The starting design is a nanobody that sits against a retrotransposon gag domain-containing protein from Cajanus cajan, using all three CDR loops and some framework.

Target sequence: METPLPQGWKPPHLDHYDGTTDPDEHIDLYTTQVNLYTNNDAILCRVFPTSLKGAALNWYTQLPAESINSFSTLVRRFTTQYATSRPHHITLPALASLRQNDDEDKI

Starting nanobody: QLQLVESGGGLVQAGGSMRLSCAASGSISADLIGWHRQAPGKQRELVAAILDESPYYDDSVKGRFTISRDNTKNTVYLQMNSLKVEDTAVYYCARHKFDGTYSKYWGQGTQVTVSS

Computed backbone of the complex, before any changes:
Amino acid sequence: METPLPQGWKPPHLDHYDGTTDPDEHIDLYTTQVNLYTNNDAILCRVFPTSLKGAALNWYTQLPAESINSFSTLVRRFTTQYATSRPHHITLPALASLRQNDDEDKI
Amino acid sequence: QLQLVESGGGLVQAGGSMRLSCAASGSISADLIGWHRQAPGKQRELVAAILDESPYYDDSVKGRFTISRDNTKNTVYLQMNSLKVEDTAVYYCARHKFDGTYSKYWGQGTQVTVSS
């Protein structure tokens, strides 16, 4: 018995994640889309595979049963799995010191 | 408890076609249903999946395989066309469900052998 989807629910409109791009950016985009309807943890988990494709969807289907019981755990597993797909960046503290008026909001 | 039974496997020549069936003992309409395959010496890999009305295909089978669902029979099908020797594997049907925690339910598997 699953938590019902919110009234007027539609699948997120975003590029499906295949494991080759920034995983943190994907989580931000996904969460922003679902939060238009709900912040319910169970729904965030339930819908997450609809945002995946290719190797990433395969990774999801290979997760050990009963190893995920919260969205924070799912996100931690996901971002750990795809950590090597993060771009090389100046760290956030260093970037903040160089660009004081930079917009911290991400799409 | 939901049970999944695969059928339709066997021996087929390269270039041929085969349809696999995954019959469920109860409703599967809300679940991610996947066909996975395991070739000798390899890890089990996702081949195709369907969630609601949206199918997914691995790049290695796109354009050759079609997944579909018949809700009146609680059955998911995998139509496999233009089969290649590389498609030889045991094919498993799986139900992937999140209801408080992530659960997986596997069928017994059906052998598909593609001969040249």

Numbering is sequential along each chain, with no antibody scheme. The binder's CDR3 meets the target's N-terminus and the stretch from Tyr60 to Asn69, while CDR1 and CDR2 touch residues between Pro49 and Tyr60. All structures here are modeled, so every effect on binding is a prediction rather than a measurement.

## Trial 1

Problem: What does the binder mutation His96→Phe do in CDR3?

Solution: Predicted affinity is much higher, and this becomes the working design. Both rings rest on target Thr61, so the less polar phenylalanine may suit its methyl group better. Binder contacts around target Leu57 also shift.

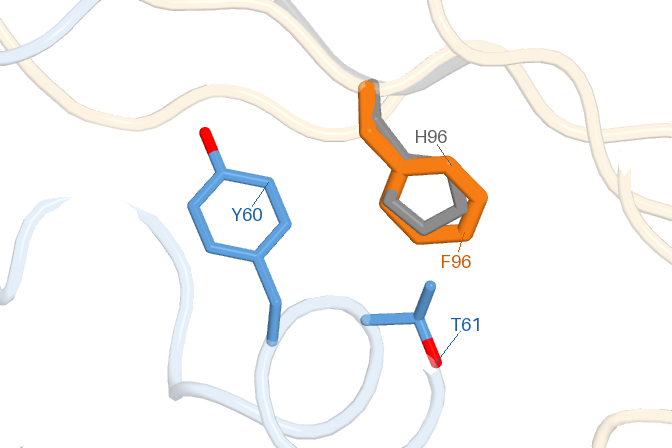
His96→Phe beside target Tyr60 and Thr61, with the old side chain gray, the new one orange and target residues blue. In every panel, a dashed line is a polar contact in that particular model; the text goes by what most predictions agree on, which may be fewer bonds.

## Trial 2

Problem: How does Tyr102→Arg in CDR3 fare?

Solution: It is expected to hurt binding badly. Tyrosine lies against target Tyr60, Leu63, Pro64 and Ala65 and hydrogen-bonds to Tyr60's backbone. The arginine variant cannot be placed reliably, perhaps because this largely nonpolar patch prefers a ring.

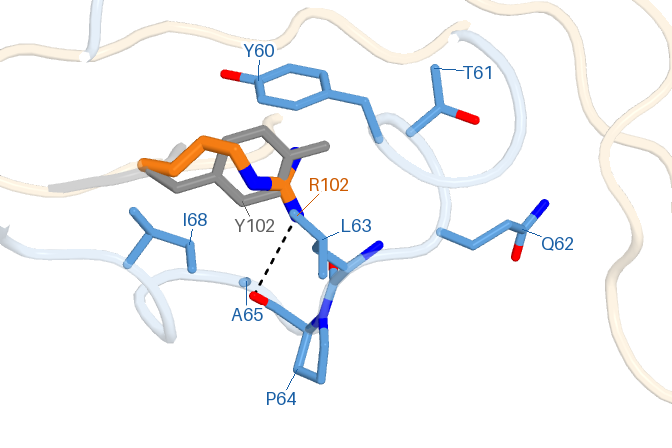
Tyr102→Arg with target Tyr60, Leu63 and Pro64.

## Trial 3

Problem: What follows from Thr101→Ile, one position earlier?

Solution: Predicted affinity is about the same, and threonine stays. Isoleucine still touches target Glu66 but loses a hydrogen bond to Ile68's backbone, suggesting that bond adds little.

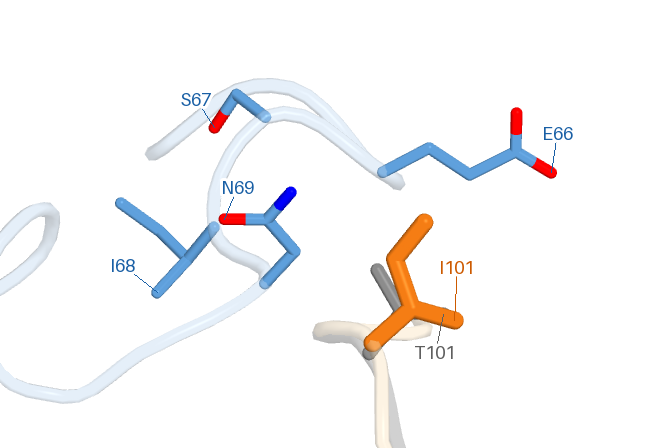
Thr101→Ile with target Glu66 and Ile68.

## Trial 4

Problem: What is the effect of Tyr102→Gln?

Solution: Predicted affinity is much lower. Backbone pairing with target Glu66 and Ile68 survives, but glutamine leans only on Ile68, giving up the ring's broad packing and its bond to Tyr60.

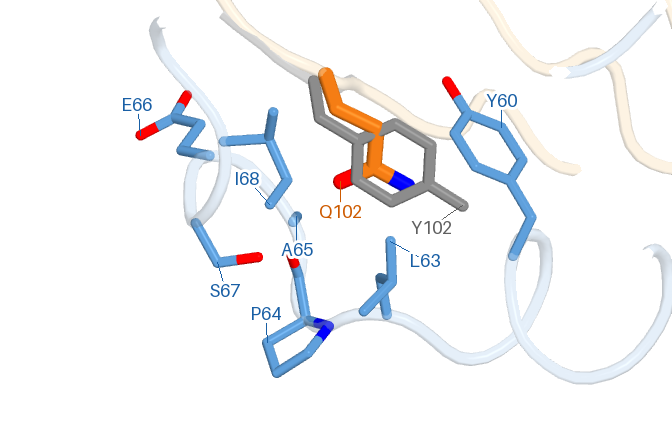
Tyr102→Gln with target Tyr60, Glu66 and Ile68.

## Trial 5

Problem: Does Ser103→Arg in CDR3 make a difference?

Solution: It is predicted to improve binding and joins the working design. Serine has no lasting contact, whereas the longer, positive arginine forms a salt bridge with target Glu66.

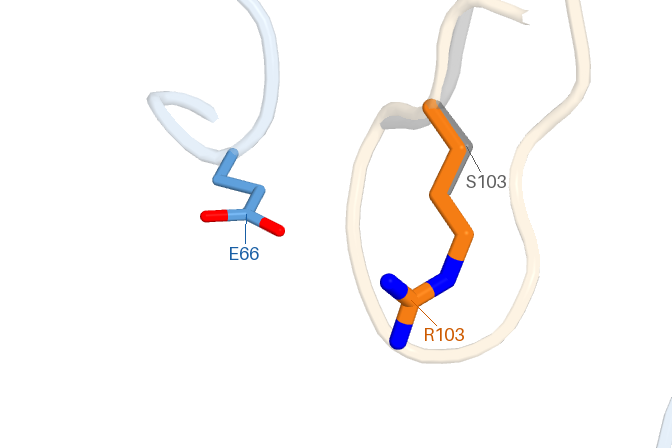
Ser103→Arg with target Glu66.

## Trial 6

Problem: How does Phe96→Lys compare with the working design?

Solution: It is predicted to impair binding severely. Phenylalanine covers target Thr61, and with lysine the binder's placement becomes uncertain. The cost of burying a charge is a plausible cause.

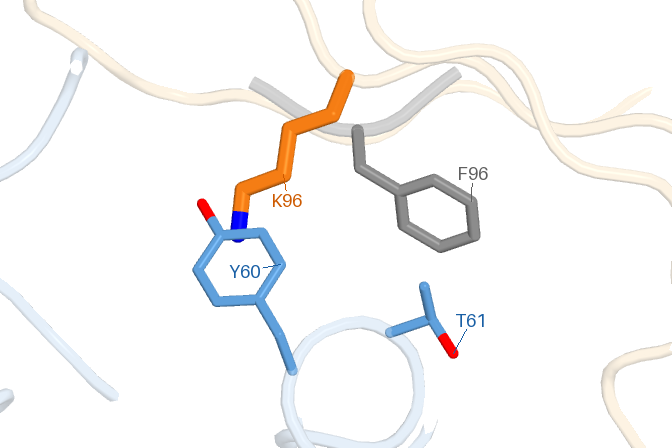
Phe96→Lys laid onto the earlier design's pose, with target Tyr60 and Thr61.

## Trial 7

Problem: What happens with Lys104→Gly in CDR3?

Solution: Predicted affinity is lower. Lysine hydrogen-bonds to the backbone of target Thr61 and Leu63, at the end of a helix. Glycine makes no lasting contact and may also loosen the binder's loop.

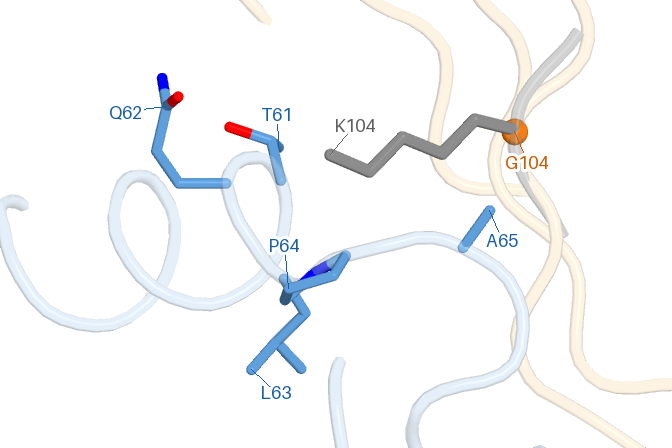
Lys104→Gly with target Thr61 and Leu63.

## Trial 8

Problem: What does Tyr102→Thr do?

Solution: It is expected to hurt binding. Threonine hydrogen-bonds to the target backbone at Glu66, Ser67 and Ile68 but loses the ring's contacts between Tyr60 and Ala65. The new bonds seem to compensate only partly.

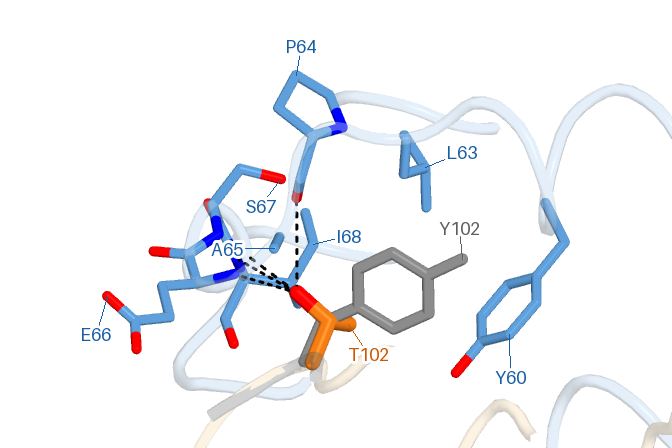
Tyr102→Thr with target Tyr60, Glu66, Ser67 and Ile68.

## Trial 9

Problem: How do Leu32→Asp in CDR1 and Phe98→Tyr and Tyr102→Ile in CDR3 fare together?

Solution: Predicted affinity is far lower, and no reliable arrangement emerges. Binder Leu32 otherwise rests on target Leu57 and Tyr60, and Phe98 on target Ala42, Cys45, Ile68 and Asn69. Added polarity may suit these surfaces poorly, but the ring at 102 goes too, so no single mutation can be blamed.

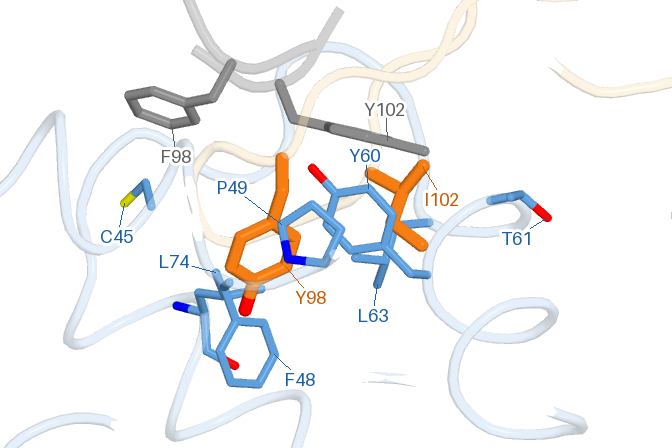
Tyr102→Ile and Phe98→Tyr laid onto the earlier design's pose, with target Cys45, Tyr60 and Leu63.

## Trial 10

Problem: What comes of Phe98→Leu?

Solution: This mutation is predicted to impair binding greatly and leaves the binder's position in doubt. Leucine is also hydrophobic, so the target surface around Cys45 and Ile68 probably needs the ring's size or flatness.

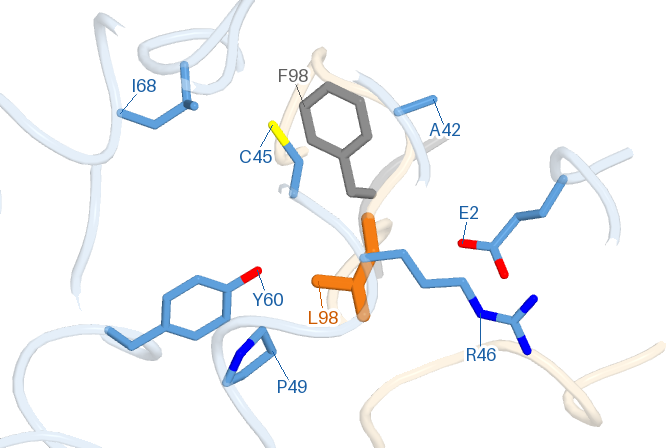
Phe98→Leu with target Ala42, Cys45 and Ile68.

## Trial 11

Problem: How does Tyr102→Ile fare alone?

Solution: Predicted affinity is much lower. Isoleucine still touches target Tyr60, Leu63 and Ile68, but loses Pro64, Ala65 and the hydrogen bonds to the Tyr60 and Thr61 backbone. Hydrophobicity alone appears insufficient.

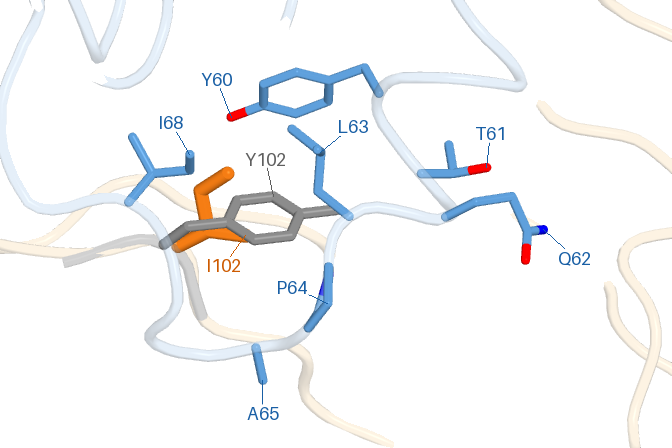
Tyr102→Ile with target Tyr60, Leu63 and Ile68.

## Trial 12

Problem: Does Tyr56→Val in CDR2 make a difference?

Solution: Predicted binding is essentially unchanged, and tyrosine stays. The side chain trades target Gly54 for Leu57 while the binder framework gains contacts, so this position seems tolerant.

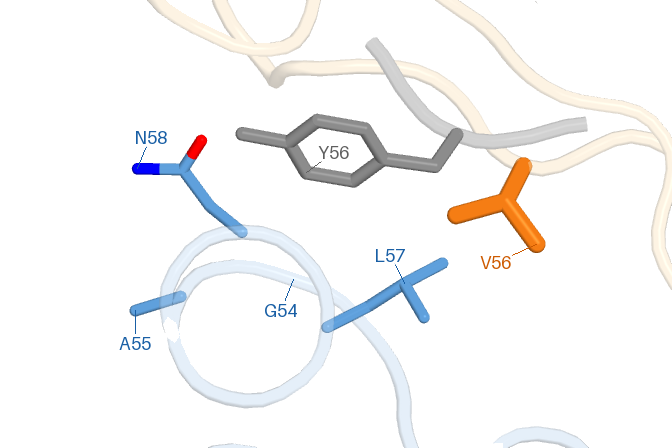
Tyr56→Val with target Gly54 and Leu57.

## Trial 13

Problem: What is the effect of Leu32→Tyr?

Solution: It is expected to hurt binding. Tyrosine keeps contact with target Leu57 but loses Tyr60, and binder Leu51 leaves target Pro49. The ring may be too bulky here.

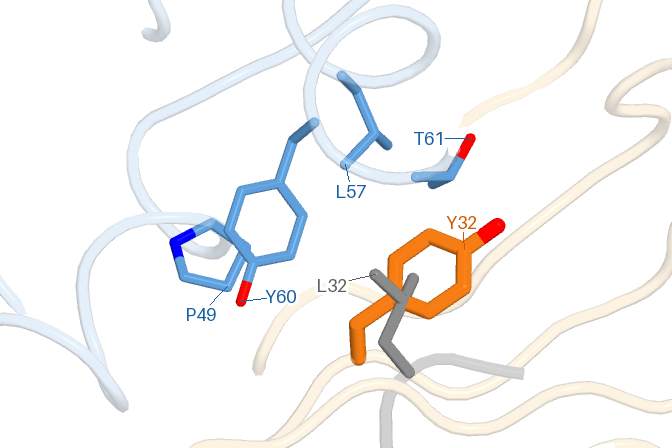
Leu32→Tyr with target Pro49, Leu57 and Tyr60.

## Trial 14

Problem: What happens with Arg103→Tyr?

Solution: Predicted affinity is lower. Neutral tyrosine only grazes target Glu66, and losing the salt bridge is the likely cost. Binder Tyr102 also loses its hydrogen bond to target Thr61.

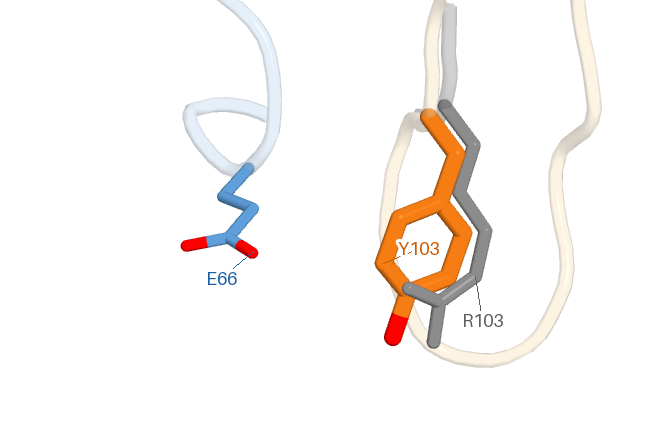
Arg103→Tyr with target Glu66.

## Trial 15

Problem: What do Leu32→Met, Thr101→Ile and Tyr102→Leu do together?

Solution: They are predicted to impair binding sharply. Methionine adds contact with target Pro49, isoleucine drops the hydrogen bond to target Ile68, and leucine loses target Tyr60, Thr61, Pro64 and Ala65. Earlier single mutations make position 102 the likeliest cause, though this trial cannot isolate it.

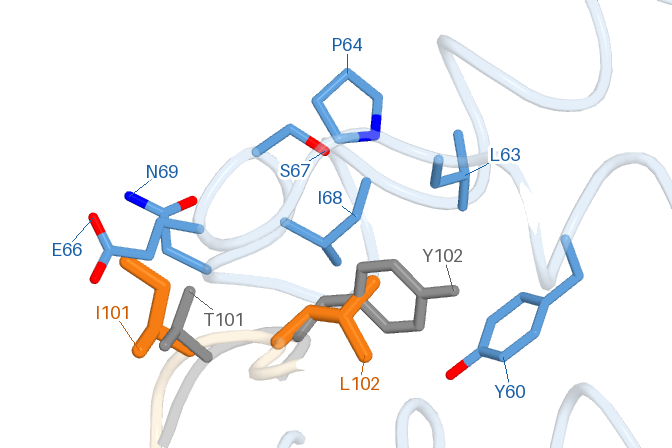
Tyr102→Leu and Thr101→Ile with target Tyr60, Leu63, Glu66 and Ile68.

## Trial 16

Problem: How do Leu32→Val, Pro55→Thr and Lys97→Arg, one in each CDR, fare together?

Solution: They are expected to help binding, and all enter the working design. Valine keeps target Tyr60 and trades Leu57 for Pro49. Threonine brushes target Gly54 and Leu57, where proline has no lasting contact. Lysine only skims target Glu2, but arginine forms a salt bridge with it and lies against target Arg46 despite their like charges. Binder Asp31 also gains a salt bridge to Arg46. No single mutation can be credited.

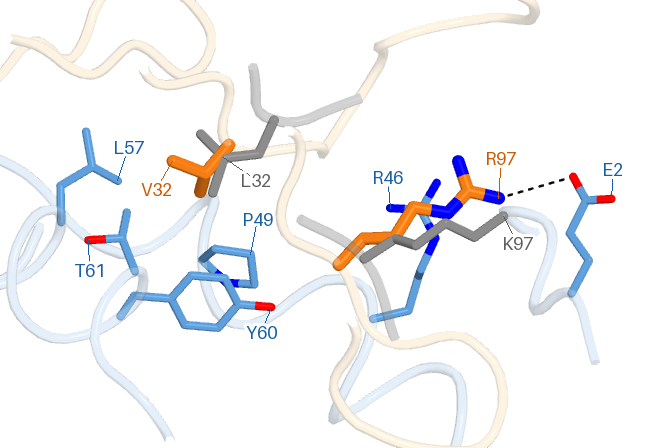
Leu32→Val and Lys97→Arg with target Glu2, Arg46, Pro49 and Tyr60.

## The final design

The best design carries Leu32→Val, Pro55→Thr, His96→Phe, Lys97→Arg and Ser103→Arg, and its predicted affinity is far higher than the start's.

Final nanobody: QLQLVESGGGLVQAGGSMRLSCAASGSISADVIGWHRQAPGKQRELVAAILDESTYYDDSVKGRFTISRDNTKNTVYLQMNSLKVEDTAVYYCARFRFDGTYRKYWGQGTQVTVSS

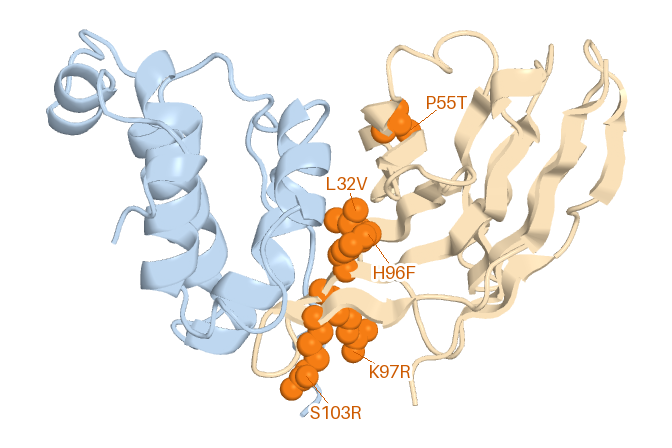
The final complex, with the target pale blue, the binder pale orange and side chains that differ from the start as orange spheres.

## What this target wants

The predictions favor three aromatic residues in the binder's CDR3: Phe96 on target Thr61, Phe98 against target Cys45 and Ile68, and Tyr102, which combines packing with hydrogen bonds along target Tyr60 to Ile68. Beside them, they favor long, positive side chains: Arg103 for target Glu66, and Lys104 for the target backbone at Thr61 and Leu63. Binder Val32, Thr55 and Arg97 are supported only as a set, while position 56 tolerates valine and 101 isoleucine.

In the binder, the predictions argue against replacing Tyr102, shrinking Phe98, or placing lysine at 96, glycine at 104, a neutral residue at 103 or a bulky ring at 32.